Student: The target is the ribonuclease VapC from Pseudomonadota.

Target sequence: MILLDTSVWIDHFRQKDAQVAAILQSGLALTHPFVIGELACGSLKSRTSILGLLGTLPQARAAREHEALFFIDRHKLMGQGIGYIDAHLLAATALTEGAKLWTRDKRLGALAQRLELAYLKAAH

Starting binder: EENLYLLVLMLKMAIEESGVELSPEDRARLEEVKRRAKRGDATQDEVEELIRAFQAALRRKRARQ

In silico complex, binder last:
Amino acid sequence: MILLDTSVWIDHFRQKDAQVAAILQSGLALTHPFVIGELACGSLKSRTSILGLLGTLPQARAAREHEALFFIDRHKLMGQGIGYIDAHLLAATALTEGAKLWTRDKRLGALAQRLELAYLKAAH
Amino acid sequence: EENLYLLVLMLKMAIEESGVELSPEDRARLEEVKRRAKRGDATQDEVEELIRAFQAALRRKRARQ
């Protein structure tokens, strides 16, 4: 299962990435409440439909506040150029068996790779 | 276009995840609209109609609980 972060969704809504279509066709897409929330803060063309559908897709296990703070401290994520939502996505990926995180953010992607949580496009 | 194709793919995943059963007619329409959306031949209205049909079916399923 592949957790798609906000940047990946936005790019596909702009028709940039055939790989998101392949992930959806294979039933491998995961969502997260914070990704849905970030998309809801943006400009969505089919807003009601997109948010409604996202709410019915599979979700990664969301970290509790304590779990996210522990995860940041445990893995030294502070001062690495990522935000709290990004740390939550890394934690949720780690909590969800067999999940990988896909992001277009270079810093988040590098941290995900360091933690062996990154979805690698060339890895199939 | 590809944006509408994304919506149809999300809809298909949502149907599978929810366990909603569509009529044979609605399933056939979904597959036809998916094929046309992939080509860029689907309209916003027909995709939205399918999403509304799904949402109505989902509400009916939940109401029977």

Tutor: All structures and binding effects here are predictions, so experiments might show something different.

Student: Could the binder substitutions Glu16Arg, Ile51Val and Gln55Phe weaken the interaction?

Tutor: Unlikely; they are predicted to strengthen it, and this becomes the current lead. Gln55 has no lasting contact, whereas Phe55 lies against the target's Gly52, Leu53 and Thr56. Val51 keeps isoleucine's partners, and Arg16 only grazes the target. Burying the new ring plausibly helps, though its effect isn't isolated.

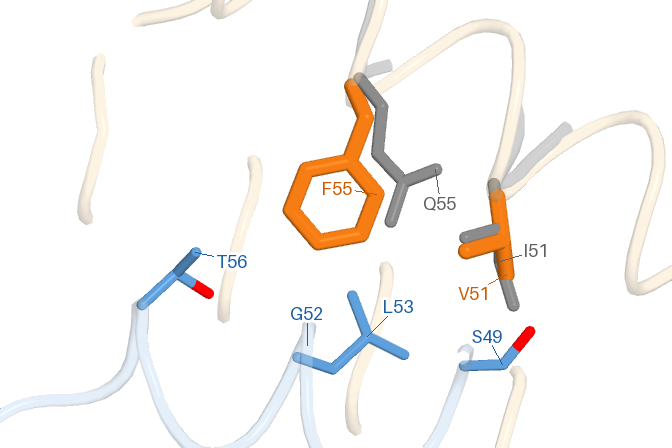
Ile51Val and Gln55Phe beside target Ser49, Gly52, Leu53 and Thr56, with old side chains gray, new ones orange and target residues blue. Only one of the repeated predictions is pictured each time, with dashes for its possible hydrogen bonds; the text goes by what most predictions agree on, which may be fewer bonds.

Student: Up, down or flat: how do Glu1Asp, Leu9Lys and Lys38Met affect binding?

Tutor: Sharply down, in the prediction. Lys9 trades leucine's packing against target Ala21, Leu24 and Gln25 for a hydrogen bond to Gln25, probably a poor exchange on a largely nonpolar patch. Met38 loses a backbone hydrogen bond to target Lys16, while Asp1 stays peripheral.

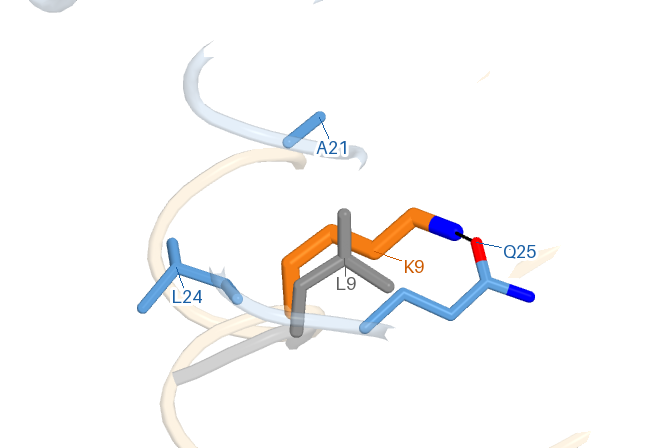
Leu9Lys beside target Ala21, Leu24 and Gln25.

Student: What's the likely effect of Leu11Tyr, Glu48Tyr and Phe54Leu?

Tutor: A large predicted loss. In the current lead, Leu11 and Phe54 rest on target Leu53, and Glu48 hydrogen-bonds to target Ser46. The variant can't be placed reliably, so its contacts offer no explanation.

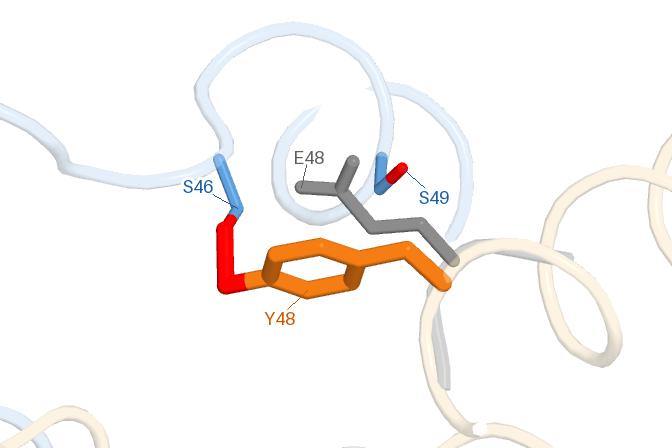
Glu48Tyr beside target Ser46 and Ser49.

Student: Do Leu6Met, Lys34Tyr and Glu48Gln make a weaker or stronger partner?

Tutor: Much weaker, as modelled. Met6 keeps target His12 but exchanges Phe13 and Leu24 for Ala21, and binder Met10 also loses target Leu24. Tyr34 and Gln48 add hydrogen bonds to target Gln25 and Ser49, respectively, which apparently can't offset the disturbed packing.

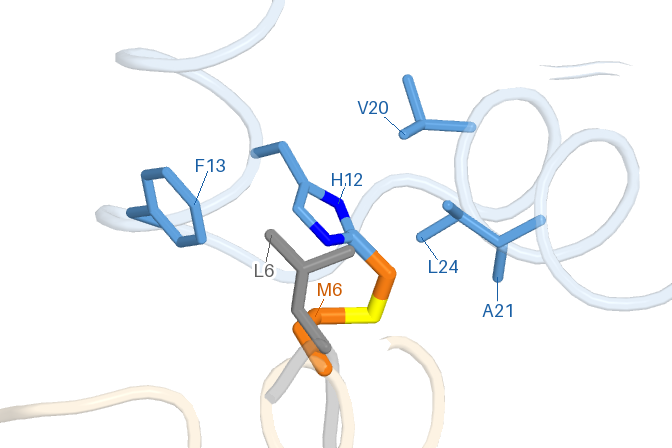
Leu6Met among target His12, Phe13, Ala21 and Leu24.

Student: Could Leu6Gly weaken the interaction?

Tutor: Unlikely; computed binding improves, making this the current lead. Leucine's packing on target His12, Phe13 and Leu24 disappears, but the Gly6 backbone hydrogen-bonds to His12. Binder Asn3 now meets target Gln15, and binder Tyr5 meets target Lys16. Removing the side chain may let the first helix settle closer.

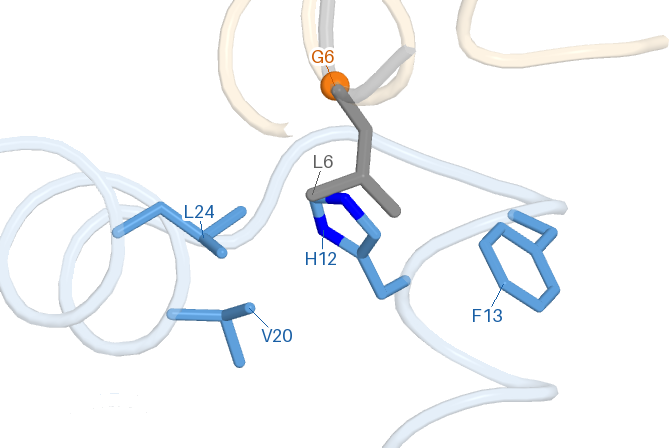
Leu6Gly beside target His12, Phe13 and Leu24.

Student: Up, down or flat for Glu1Ser?

Tutor: Flat, by prediction, so the current lead stays. Either residue only brushes target Phe13 and Arg14, which may explain the indifference. Binder Tyr5 loses target Lys16 at no evident cost.

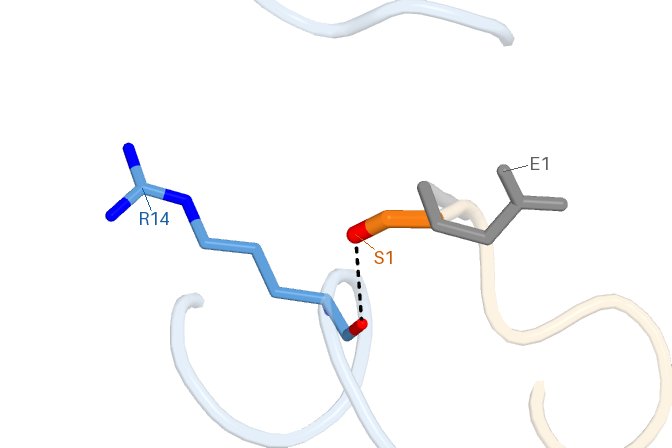
Glu1Ser near target Arg14.

Student: What should we expect from Met13Gln?

Tutor: A loss in predicted binding. Methionine spans target Leu24, Gly27, Ala29, Leu57 and Pro58. Glutamine hydrogen-bonds to the Ala29 backbone but gives up Leu24 and Pro58. The side chains are similar in size, which suggests this patch prefers a nonpolar one.

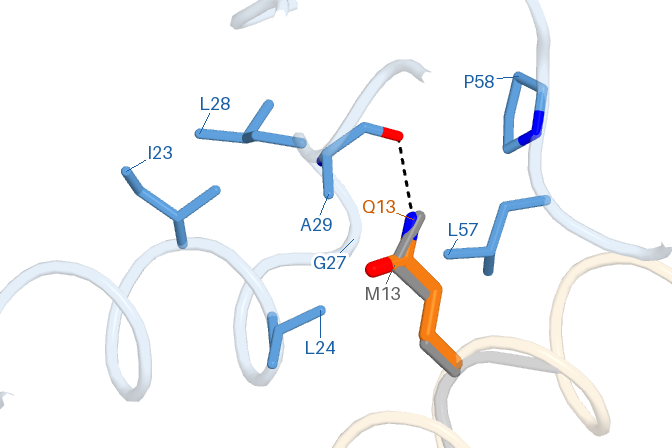
Met13Gln among target Leu24, Gly27, Ala29, Leu57 and Pro58.

Student: Is the variant with Glu17Asp, Phe54Val and Phe55Pro weaker or stronger?

Tutor: Far weaker, the predictions say. Both rings cover target Leu53 and Thr56; Val54 no longer holds either, and Pro55 scarcely reaches them. Proline may also distort the binder's third helix. Asp17 retains the contact with target Pro58.

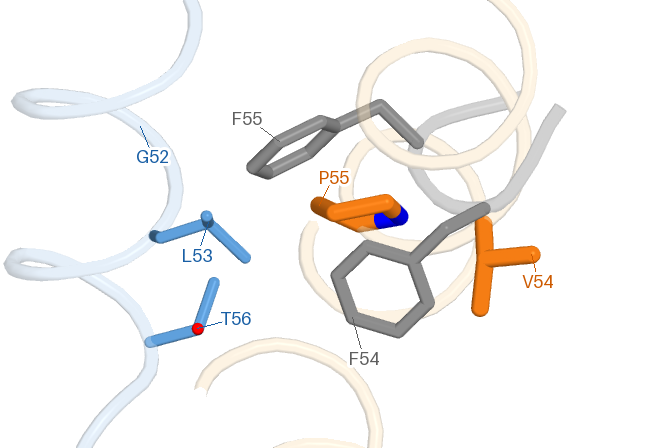
Phe55Pro and Phe54Val beside target Gly52, Leu53 and Thr56.

Student: Could Leu9Phe weaken the interaction?

Tutor: Yes, the expected loss is large. Phe9 meets the same target residues, Ala21, Leu24 and Gln25, but binder Asn3 loses its hydrogen bond to target Gln15, and binder Tyr5 and Met10 leave target Lys16 and Leu24, respectively. The bulkier ring may wedge the surfaces apart.

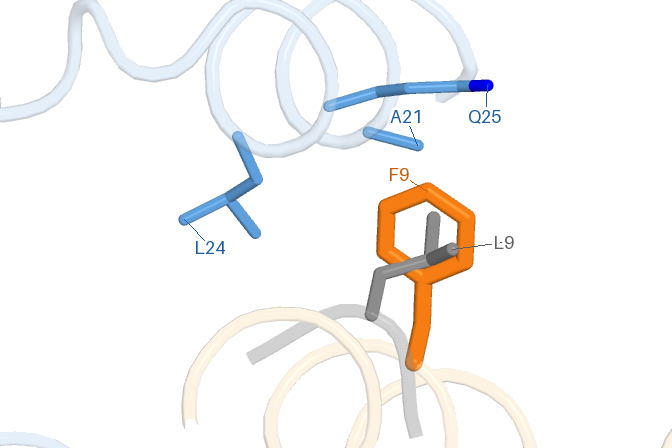
Leu9Phe beside target Ala21, Leu24 and Gln25.

Student: Up, down or flat with Glu2Asp, Asn3Asp and Arg16Leu?

Tutor: Predicted binding is far down. Asp3 gains a salt bridge with target Lys16 but loses asparagine's hydrogen bonds to the target backbone at His12 and Gln15, perhaps because a carboxylate can't donate them. Asp2 lets go of target Ser46, and Leu16 lacks arginine's bond to the backbone of target Gln25.

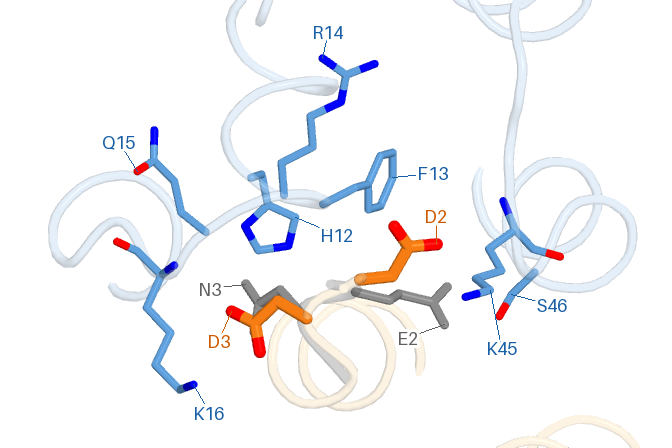
Asn3Asp and Glu2Asp near target His12, Gln15, Lys16, Lys45 and Ser46.

Student: What's the likely effect of Asn3Ser, Tyr5Ile and Glu17Asp?

Tutor: A large computed loss. Ser3 also lacks those bonds to target His12 and Gln15, possibly being too short. Position 5 shifts from target Lys16 to Gln15, while Asp17 keeps target Pro58. Binder Leu9 and Met10 both leave target Leu24, suggesting a disturbance along the helix.

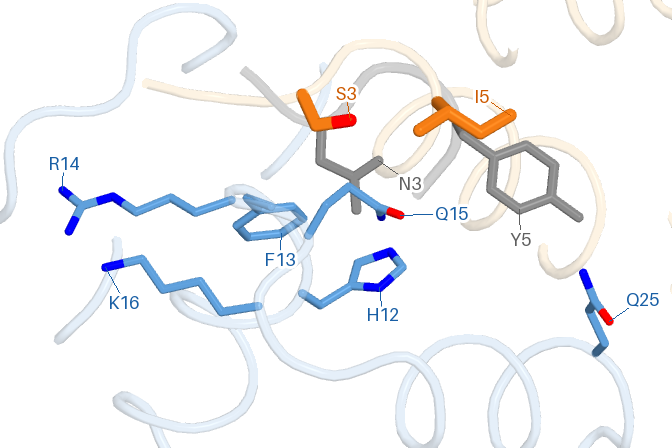
Asn3Ser and Tyr5Ile near target His12, Phe13, Gln15 and Lys16.

Student: Weaker or stronger with Gly6Gln, Val51Leu and Phe55Leu?

Tutor: Much weaker, by prediction, with no dependable bound structure to explain why. Glutamine might crowd the spot where Gly6 approaches target His12, but this round also changes residues resting on target Leu53.

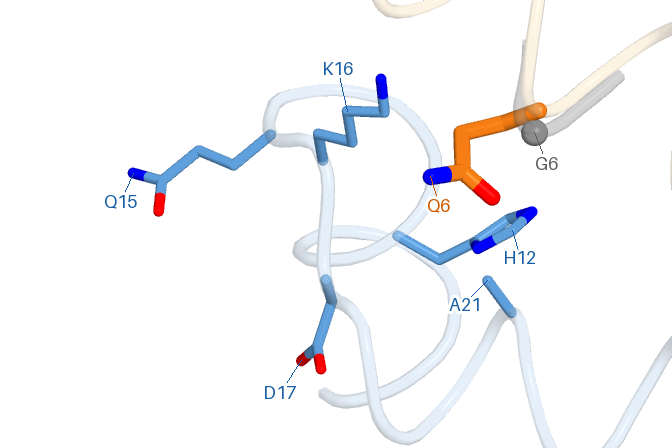
Gly6Gln near target His12, Gln15, Lys16 and Ala21.

Student: Could Glu1Ser, Ser18Thr and Gln44Arg weaken the interaction?

Tutor: Unlikely; modelled binding strengthens, and this becomes the current lead. Ser1 now hydrogen-bonds to the backbone of target Arg14, and Thr18, with its extra methyl, reaches target Thr56. Arg44 trades a hydrogen bond to target Ser46 for a seemingly unfavorable place near the target's positive Lys45. Glu1Ser alone changes little, so the gain seems to need at least one of its companions.

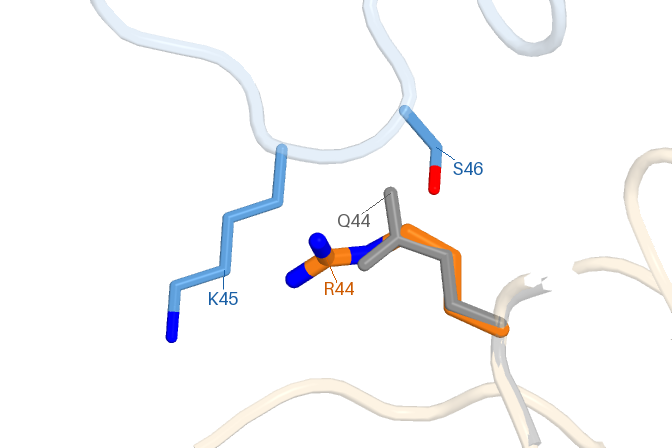
Gln44Arg beside target Lys45 and Ser46.

Student: Up, down or flat for Glu17Tyr, Lys34Ala and Arg39Tyr?

Tutor: Flat, as computed, so they aren't kept. Tyr17 adds target Leu57 to the existing Pro58 contact, but binder Thr18 loses target Thr56, so gains and losses may cancel. Binder positions 34 and 39 hardly engage the target either way.

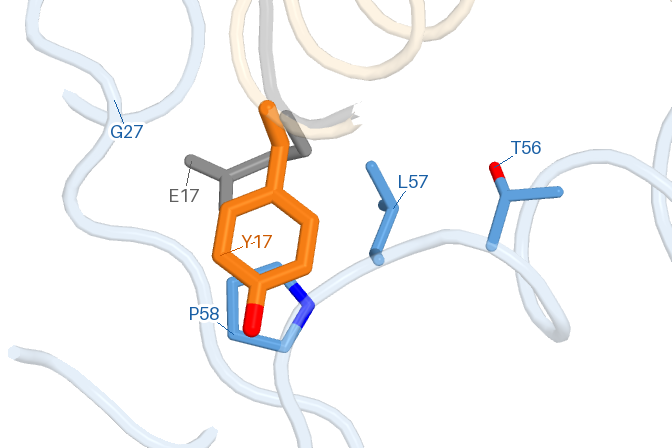
Glu17Tyr near target Thr56, Leu57 and Pro58.

Student: What's the likely effect of Arg39Glu, Arg44Tyr and Phe54Leu?

Tutor: A predicted loss. Tyr44 removes the like-charge pairing and rests on target Ser46, while Glu39 stays marginal. But Leu54 loses target Thr56 and only skims Leu53, which binder Val51 also leaves. That thinner packing probably outweighs any electrostatic relief.

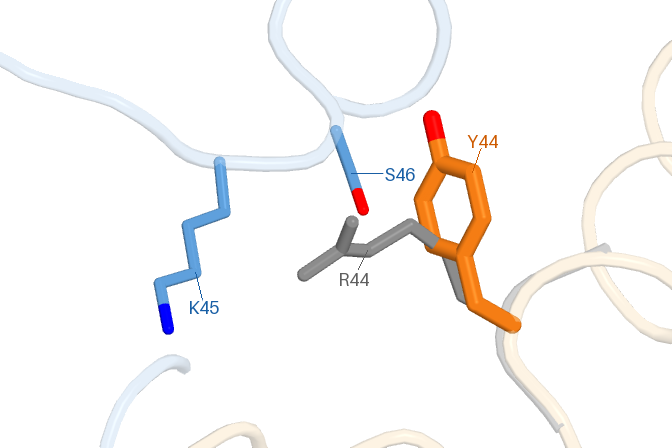
Arg44Tyr beside target Lys45 and Ser46.

Student: Do Glu2Gly, Lys38Glu and Phe55Tyr make a weaker or stronger partner?

Tutor: Weaker, it appears from the prediction. Gly2 gives up glutamate's hold on target Lys45 and Ser46, while Glu38 keeps the backbone bond to target Lys16. Tyr55 hydrogen-bonds to the target backbone at Gly52 and Leu53 but stops packing against Leu53 and Thr56. Either loss could be responsible.

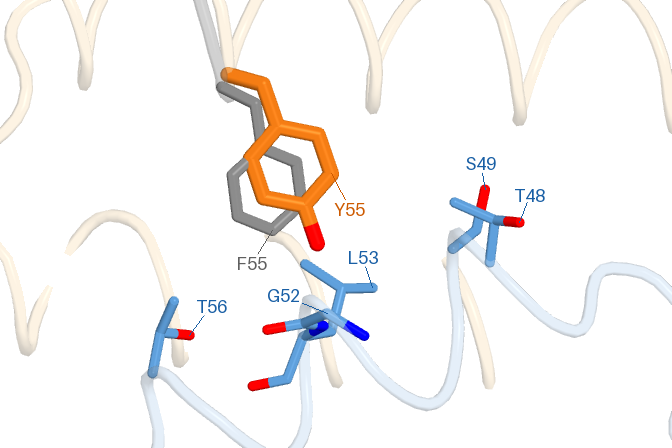
Phe55Tyr beside target Gly52, Leu53 and Thr56.

Student: Could Ala14Leu, Thr18Gln and Val51Gln weaken the interaction?

Tutor: Yes, severely, according to the prediction. In the current lead, Ala14 sits just off target Leu53, Thr56 and Leu57, Thr18 meets target Thr56, and Val51 meets target Ser49 and Leu53. Larger side chains may not fit, but the variant's placement is too uncertain to tell.

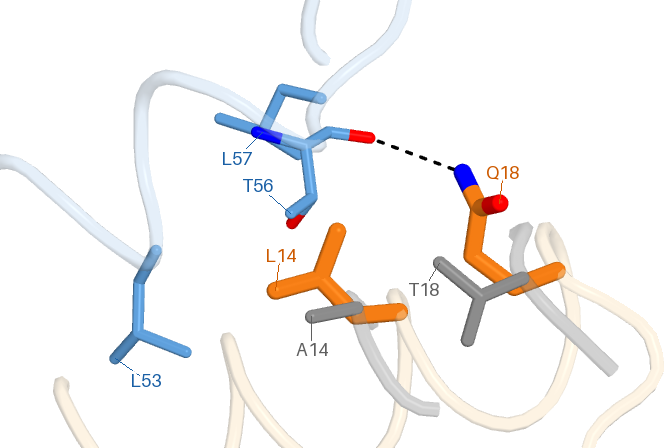
Ala14Leu and Thr18Gln near target Leu53, Thr56 and Leu57.

Student: Which design comes out best overall?

Tutor: The one carrying Glu1Ser, Leu6Gly, Glu16Arg, Ser18Thr, Gln44Arg, Ile51Val and Gln55Phe, which is predicted to bind far better than the start.

Its sequence: SENLYGLVLMLKMAIRETGVELSPEDRARLEEVKRRAKRGDATRDEVEELVRAFFAALRRKRARQ

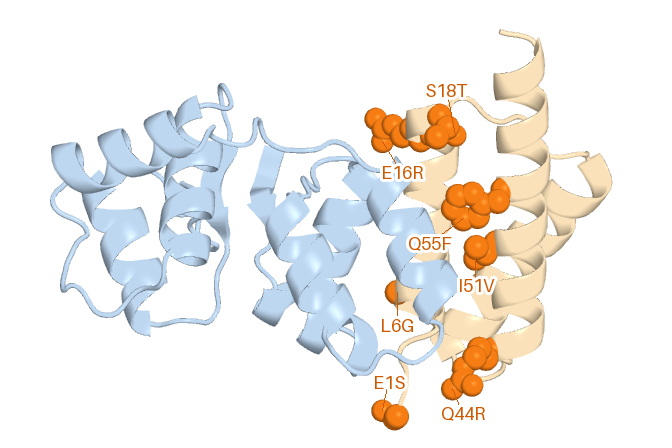
The final complex, with the target pale blue, the binder pale orange and side chains that differ from the start as orange spheres.

Student: So what does this target want from a binder?

Tutor: The predictions favor closely fitted nonpolar packing around the target's Leu24 and Leu53. The binder's Leu9, Met10 and Met13 cover the former, and several of the largest losses separate Met10 from it. Binder Leu7, Met10, Leu11, Val51, Phe54 and Phe55 cover the latter, with Thr18 on neighboring target Thr56.

Single substitutions give the clearest advice: glycine over leucine at binder position 6, leucine over phenylalanine at 9, and methionine over glutamine at 13. Rounds with combined substitutions more tentatively favor phenylalanines at 54 and 55, Glu2 to reach target Ser46, and Asn3 to hydrogen-bond with the target backbone. They argue against charge at 9, proline at 55, and extra bulk at 11 or 14. Where side chains already fit these nonpolar patches, the predictions generally favor keeping that packing over trading it for a hydrogen bond.